# Substitutions in an antibody Fv directed at a HypC-family chaperone

The target is a HypC/HybG/HupF family hydrogenase formation chaperone from a Geodermatophilaceae bacterium, possibly just one domain of it. Its site for this antibody is a surface of strands and loops with both nonpolar and charged side chains.

Target sequence: MCLTVPGQILGLAPDSLGQVALVDVIGVSRRVNVGTLDDEQQVGPGDWILIHMGCALAKIDETEATRLLGSLTPGSHPGSSADPR

Starting Fv: VH: DVQLQESGPSLVKPSQTLSLTCSVTGDSVTNNLWSWIRKFPGNRLEYMGYVDPDGDTYYNPSLKSRISITRDTSKNQYYLDLNSVTTEDTATYYCANLVYFYWGQGTLVTVSA VL: DIVLTQSPATLSVTPGNSVSLSCRASQSINGWLHWYQQKSHESPRLLIKYANQLESGIPSRFSGSGSGTDFTLSINSVETEDFGMYFCQQNQNLRFTFGGGTKLEIK

Predicted complex (target, then binder):
């Protein structure tokens, strides 16, 4: 099973023609290839995606992202209401 | 908590380079997009540019020939250099992260002969 | 670049009345628009993110709506601490731009 991680889109990189996004992955900003998504899966700031090997596999909703993050970060939940500051 | 603090001169002469420092605590300058924004005396905000996690930069085209944004990862600081200033560059300068919505306090820089 | 046009430039209101501020984008930015308040000598304060999400700690009299190109910030029952500048800002493609601002002042 290949490792997949959820990430939240922060924005599309301006030099990438919509092919690269800056993504928050468990508090770390990373560049992710989003040109792998179908046209109907267009993404932008605030959207969640699944990431595998630096590429977006699919757009997901926040419920699925929260579930997956809970399985990756023992002892903390991504949807926790703890103050993000 | 993430905190940003601008520092640098409050008075710069025309034709000189305006140089500011942003000191960041609570996050790494290598982790996020770190921006400079300014507010003119008429309350207009202008986005100036950022440095990204790879150290690459984006600059507002209106400033592209005059602006440089750099960082020092050992000091956890990033910098603004604005060359060849005129009195029209008088503004309050902010360091900020517009992705996570952090702002510094701002520093007024007056360009005057 | 994406131009954000705010209207009106100045809005005079008696405390207790409700107001709406407009921000229009030169092309669709979907819902990737944020609203800030800025008072004199202070840094901008985030009110609304992603068009309609109220930031933690912001009074519920503030709300945001819209998508695509037309966005509205609403303030129900304006209080005296609400006077100041209001800016919209977009981040669709990390080429951040700000609107020209609306000054909210006491009538």
């Amino acid at each position: 099973m290949c490792l997949t991680v959820p990430g939240q889109i922060l924005g599309l990189a301006p030099d990438s023609l919509g092919q690269v996004a800056l993504v928050d992955v468990i508090g770390v900003s990373r560049r992710v290839n989003v040109g792998t998504l179908d046209d109907e899966q267009q993404v932008g700031p605030g959207d969640w995606i699944l990431i595998h090997m630096g590429c977006a596999l699919a757009k997901i909703d926040e419920t699925e992202a929260t579930r997956l993050l809970g399985s990756l970060t023992p002892g903390s939940h991504p949807g926790s209401s703890a103050d993000p500051r | 908590d993430v905190q940003l603090q601008e520092s640098g001169p409050s008075l710069v002469k025309p034709s000189q380079t305006l140089s500011l420092t942003c000191s960041v605590t609570g996050d790494s300058v290598t982790n996020n997009l770190w921006s400079w924004i300014r507010k003119f005396p008429g309350n207009r905000l202008e986005y100036m540019g950022y440095v990204d996690p790879d150290g690459d930069t984006y600059y507002n085209p209106s400033l592209k020939s005059r602006i440089s944004i750099t960082r020092d990862t050992s000091k956890n600081q990033y910098y603004l250099d604005l060359n060849s200033v005129t009195t029209e560059d008088t503004a309050t300068y902010y360091c900020a992260n517009l992705v996570y919505f952090y702002w510094g306090q701002g520093t007024l820089v007056t360009v005057s002969a | 670049d994406i131009v954000l046009t705010q209207s009106p430039a100045t809005l005079s209101v008696t405390p207790g009345n409700s107001v709406s501020l407009s921000c229009r984008a030169s092309q669709s930015i979907n819902g990737w628009l944020h609203w800030y308040q800025q008072k004199s000598h202070e840094s901008p304060r985030l009110l609304i993110k992603y068009a309609n999400q109220l930031e933690s700690g912001i009074p519920s009299r503030f709300s945001g709506s819209g998508s695509g190109t037309d966005f509205t910030l609403s303030i129900n029952s304006v209080e005296t601490e609400d006077f100041g500048m209001y800016f919209c800002q977009q981040n669709q493609n990390l080429r951040f731009t700000f609107g020209g601002g609306t000054k909210l002042e006491i009538k």

The structures here are models, so every effect on binding is a prediction rather than a measurement. H: and L: mark the antibody's heavy and light chains, each numbered sequentially, and unprefixed residues belong to the target.

Initially, the heavy chain lay against L10, L22, D24, G27, S29 and R31, while the light chain reached from G11 to P14 and from V43 to G46. Each candidate was built on, and compared with, the best design so far, called the template.

## H:L33F + H:D54T

H:L33 in CDR-H1 rested against L22, and H:D54 in CDR-H2 formed a salt bridge with R31. Replacing them with phenylalanine and threonine was computed to be unfavorable, and the template stayed. The candidate could not be placed reliably on the target, so its contacts were unknown and neither substitution could be singled out.

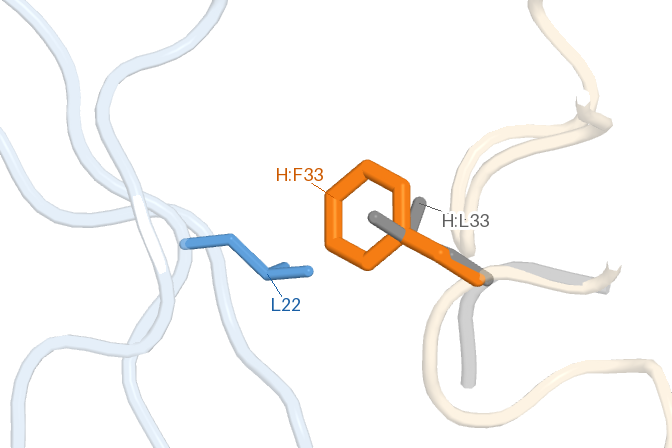
H:L33F near L22, with the candidate overlaid on the earlier pose, the old side chain gray, the new one orange and target residues blue. These views use one predicted model apiece and draw its polar contacts as dashes; only those that persist from model to model count as bonds in the text.

## H:N32Q

H:N32 in CDR-H1 hydrogen-bonded to S29, and glutamine lengthened this amide side chain by a methylene. The candidate came out ahead in the prediction and became the template.

H:Q32 kept the bond to S29 and added one to the G27 backbone, while H:N31 gained a backbone-to-backbone hydrogen bond with S29. The extra reach probably let the loop fit this polar stretch more closely.

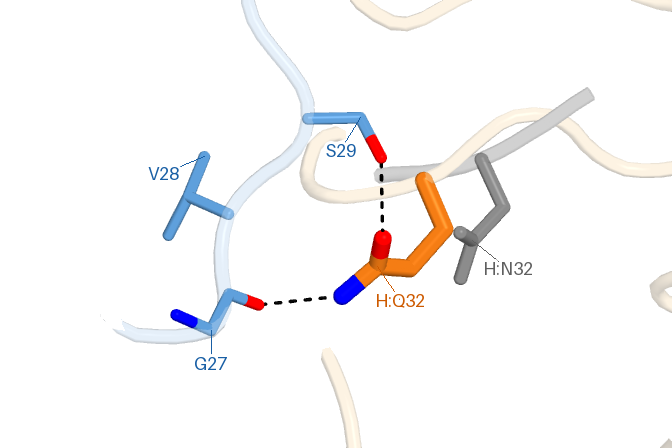
H:N32Q beside G27, V28 and S29.

## H:L33Y

H:L33, the neighbor of L22, was next changed to tyrosine. Predicted binding was about the same, and leucine was retained. The ring touched S29 as well as L22, but gains elsewhere were accompanied by losses at H:P53 and L:L94. There seemed to be room for an aromatic residue, though no net benefit.

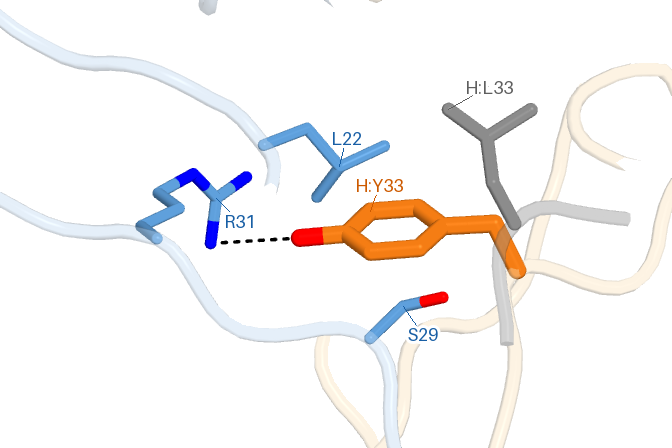
H:L33Y with L22, S29 and R31.

## L:L94T

In CDR-L3, L:L94 contacted G11, L12, P14 and L22, and its backbone hydrogen-bonded to that of L12. The smaller, more polar threonine was expected neither to help nor to hurt, and was not adopted.

L:T94 held on to G11, L22 and the backbone bond. The pose shifted, and L:N93 took over the packing against L12 and P14, while H:N31 and H:Q32 lost their bonds to S29. Contacts appeared to be redistributed rather than improved.

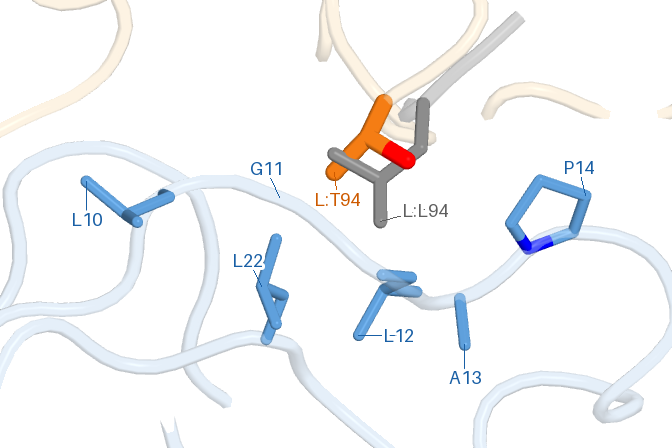
L:L94T among L10, G11, L12, A13, P14 and L22.

## H:V99L

H:V99 in CDR-H3 leaned on L10. Substituting leucine was computed to be neutral, so valine remained. The longer side chain met the same partner, suggesting that either aliphatic residue could cover this nonpolar spot.

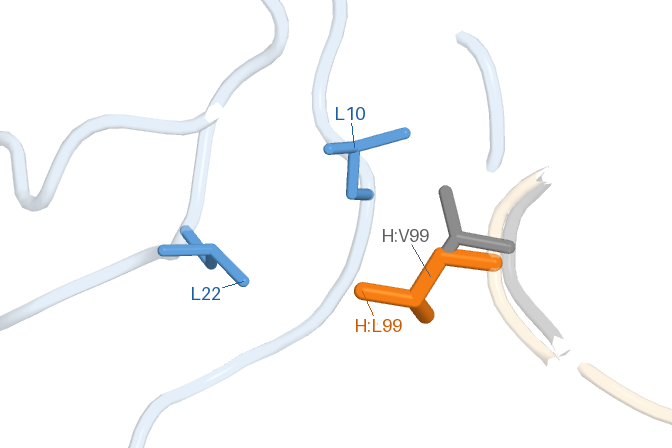
H:V99L near L10 and L22.

## H:Y100R

In the template, H:Y100 of CDR-H3 touched L10, D24 and P84 and hydrogen-bonded to D24. Arginine in its place was predicted to stabilize the complex and was carried forward.

H:R100 lay against D24, formed a salt bridge with it and hydrogen-bonded to the G27 backbone. Pairing a positive charge with the exposed carboxylate probably outweighed the loss of the ring's nonpolar contacts.

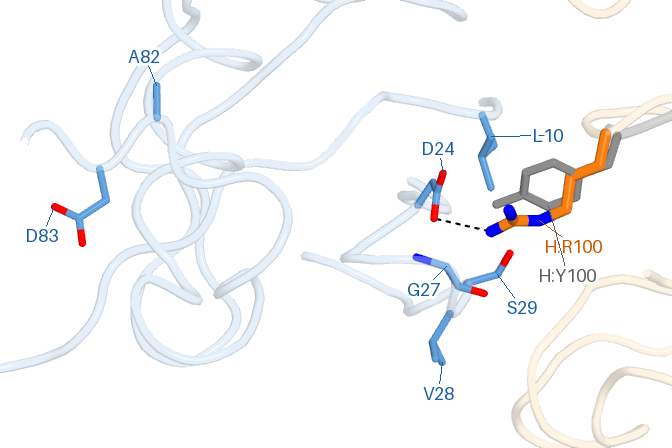
H:Y100R with nearby target residues, including L10, D24, G27 and S29.

## H:Y50L + L:Y50N

H:Y50 in CDR-H2 only grazed P14 and R31, and L:Y50 in CDR-L2 had no consistent partner in this template. With leucine and asparagine, respectively, the prediction came out level, and both tyrosines stayed.

Neither new residue engaged the target steadily. The pose moved, giving the heavy chain new contacts with L10 and L22 but costing CDR-H1 contacts from G27 to S29, a trade that may have balanced out.

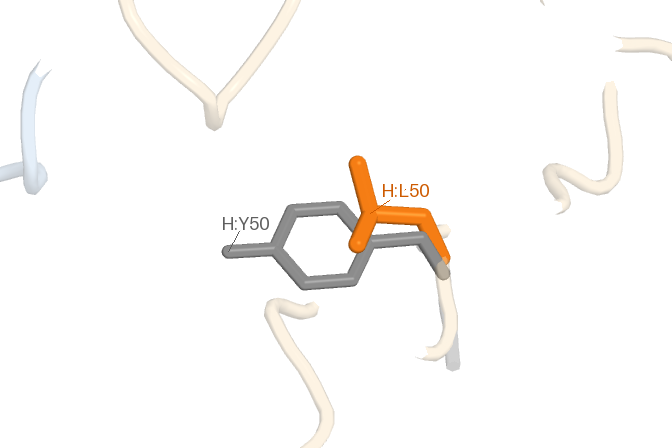
H:Y50L, with the old binder overlaid on the new pose and no target residue near enough to draw.

## H:P53F + L:N30G

H:P53 in CDR-H2 sat against L22 and S29, whereas L:N30 in CDR-L1 made no lasting target contact. Introducing phenylalanine and glycine was computed to be favorable, and both entered the template.

H:F53 extended across L22, S29, R30 and R31, while L:G30 remained out of contact. H:V99 picked up L22 as H:L33 lost it, and H:R100 gave up its bond to G27. The ring's broad coverage was a plausible cause, although this candidate alone could not separate the substitutions.

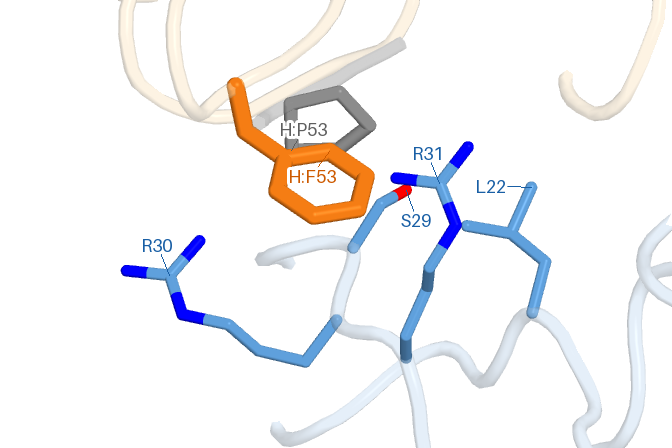
H:P53F alongside L22, S29, R30 and R31.

## H:F53H

H:F53, spanning L22 and S29 to R31, was exchanged for histidine. This was expected to hurt binding, and phenylalanine was kept. H:H53 touched only V28 and R30. A smaller, more polar ring was probably a poorer match for L22 and the aliphatic stems of the arginines.

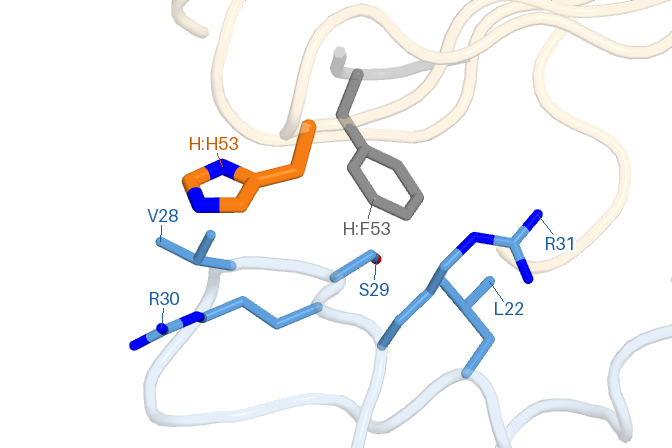
H:F53H with L22, V28, S29, R30 and R31.

## H:F53P

The same phenylalanine was then returned to proline, with L:G30 left in place. The reversion came out behind in the prediction and was dropped. Proline reached only S29. Because it isolated the heavy-chain position, this comparison supported a contribution from H:F53 itself, most likely through its larger nonpolar surface.

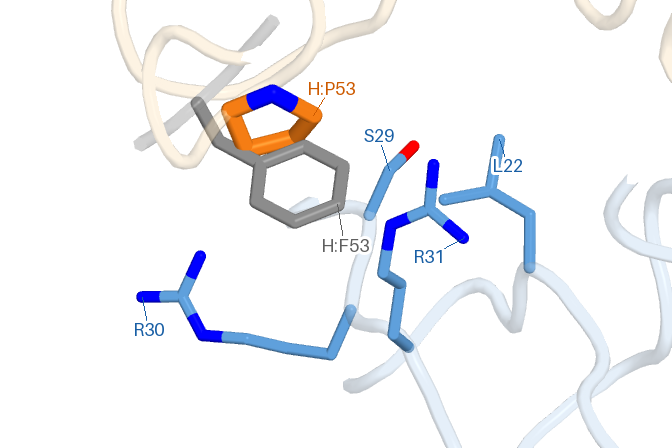
H:F53P beside L22, S29, R30 and R31.

## H:D27P + L:Q92H

H:D27 in CDR-H1 brushed G27, and L:Q92 in CDR-L3 shared a backbone hydrogen bond with L12. Proline and histidine at these positions were predicted to destabilize the complex greatly, leaving the template unchanged.

Neither newcomer held a target contact. H:N31 lost its backbone bond to S29 and H:F53 lost S29 and R30, although H:D54 regained its salt bridge with R31. Proline restricts the backbone and might have distorted CDR-H1, but the effects of the pair were not separable.

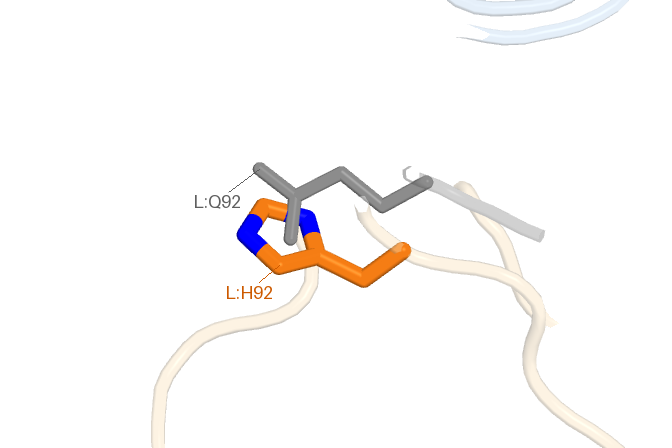
L:Q92H, with no target residue close enough to be shown.

## L:I29V + L:N93Y

L:I29 in CDR-L1 had no regular target partner, and L:N93 in CDR-L3 touched P14. Valine and tyrosine together left the computed binding essentially unchanged and were not taken forward.

L:V29 stayed away from the target, while L:Y93 covered both L12 and P14, and H:D54 paired with R31. These gains may have been offset by losing the L:Q92 backbone bond to L12 and a salt bridge between L:R95 and D15.

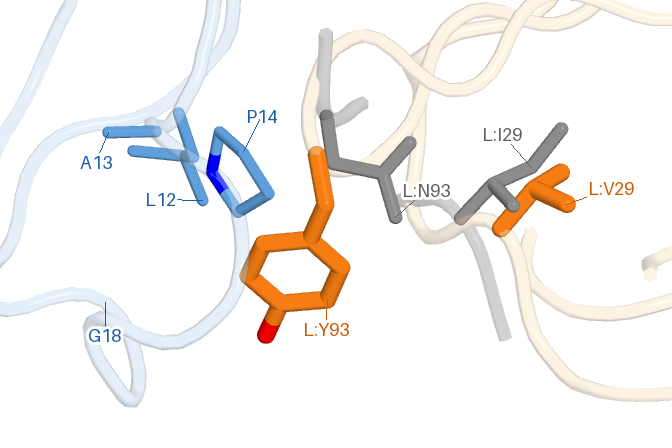
L:N93Y and L:I29V, shown with L12, A13, P14 and G18.

## H:D52T + H:R100Q

H:D52 in CDR-H2 formed a salt bridge with R31, while H:R100 formed one with D24 and hydrogen-bonded to S29. Neutralizing them to threonine and glutamine was computed to be strongly unfavorable, so both charges stayed.

H:T52 scarcely reached R31, and H:Q100 only skimmed D24 and G27. H:D54 and H:D56 paired with R31 instead, without rescuing the result. Lost charge complementarity was the likely cause, though each substitution's share was unknown.

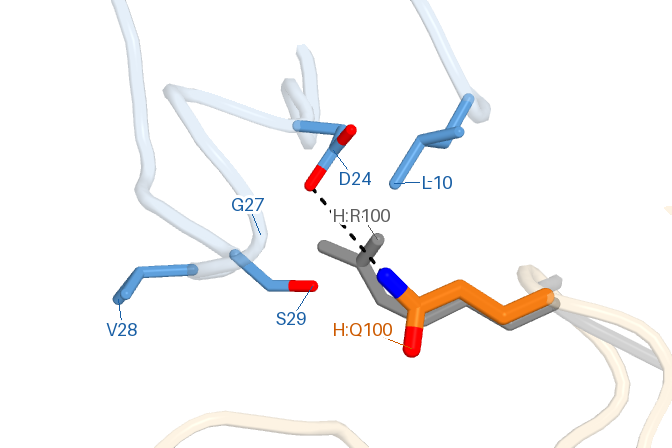
H:R100Q near L10, D24, G27, V28 and S29.

## H:N31V

H:N31 in CDR-H1 lay against V28 and made a backbone hydrogen bond with S29. The candidate with valine fell far behind in the prediction and was set aside.

H:V31 preserved both interactions, and little changed elsewhere, so the contacts did not explain the penalty. A branched, nonpolar side chain may have suited the loop's conformation or solvent exposure less well.

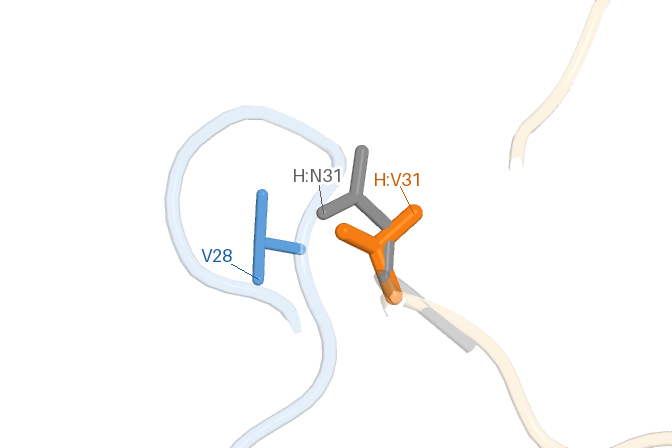
H:N31V next to V28.

## L:L33F + L:N93Y

L:L33 in CDR-L1 made no steady contact with the target, and L:N93 touched P14. Phenylalanine at the former and tyrosine at the latter were expected to help binding, and this candidate became the template.

L:Y93 again covered L12 and P14, with the same gain at H:D54 and the same losses at L:Q92 and L:R95 as before. L:F33 did not engage the target, but its neighbor L:W32 now reached L12. The phenylalanine may have repositioned the loop from within, though neither substitution was tested alone.

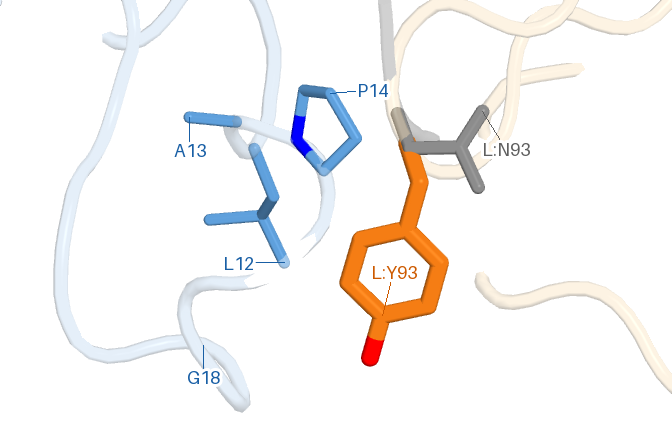
L:N93Y with L12, A13, P14 and G18.

## The resulting design

The best design overall carried H:N32Q + H:P53F + H:Y100R + L:N30G + L:L33F + L:N93Y. It came out far ahead of the starting Fv in the prediction, with moderate confidence in the modeled interface.

Final Fv: VH: DVQLQESGPSLVKPSQTLSLTCSVTGDSVTNQLWSWIRKFPGNRLEYMGYVDFDGDTYYNPSLKSRISITRDTSKNQYYLDLNSVTTEDTATYYCANLVRFYWGQGTLVTVSA VL: DIVLTQSPATLSVTPGNSVSLSCRASQSIGGWFHWYQQKSHESPRLLIKYANQLESGIPSRFSGSGSGTDFTLSINSVETEDFGMYFCQQNQYLRFTFGGGTKLEIK

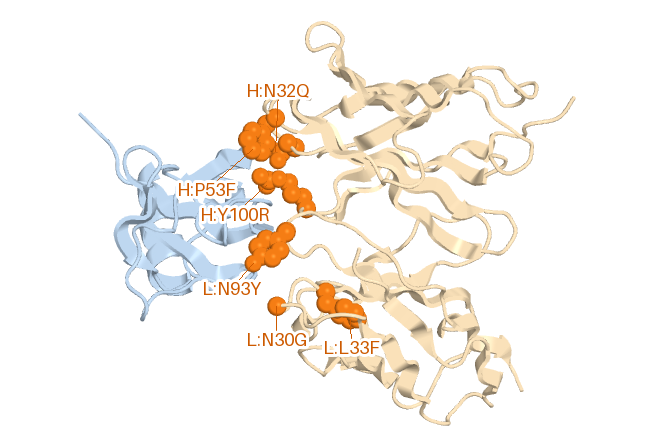
The final complex, with the target pale blue, the binder pale orange and side chains that differ from the start as orange spheres.

## What this target wants from a binder

The predictions favored complementary charges: arginine at H:100 facing D24, and aspartates at H:52 and H:54 facing R31. Along G27 to S29, they favored asparagine at H:31 and the longer amide of glutamine at H:32.

Nonpolar coverage came from phenylalanine at H:53, over L22 and S29 to R31, and an aliphatic residue at H:99, against L10. In the light chain, L:W32 spanned I9 to L12, G44 and P45, while L:Y93 and L:L94 flanked P14. That tyrosine was favored in combination with L:F33, but not with L:V29. Extra bulk at H:33 or H:99 brought no predicted gain.

The models argued against histidine or proline at H:53, valine at H:31, and neutralizing H:D52 and H:R100 together. They also disfavored H:D27P + L:Q92H and H:L33F + H:D54T, each judged only as a pair.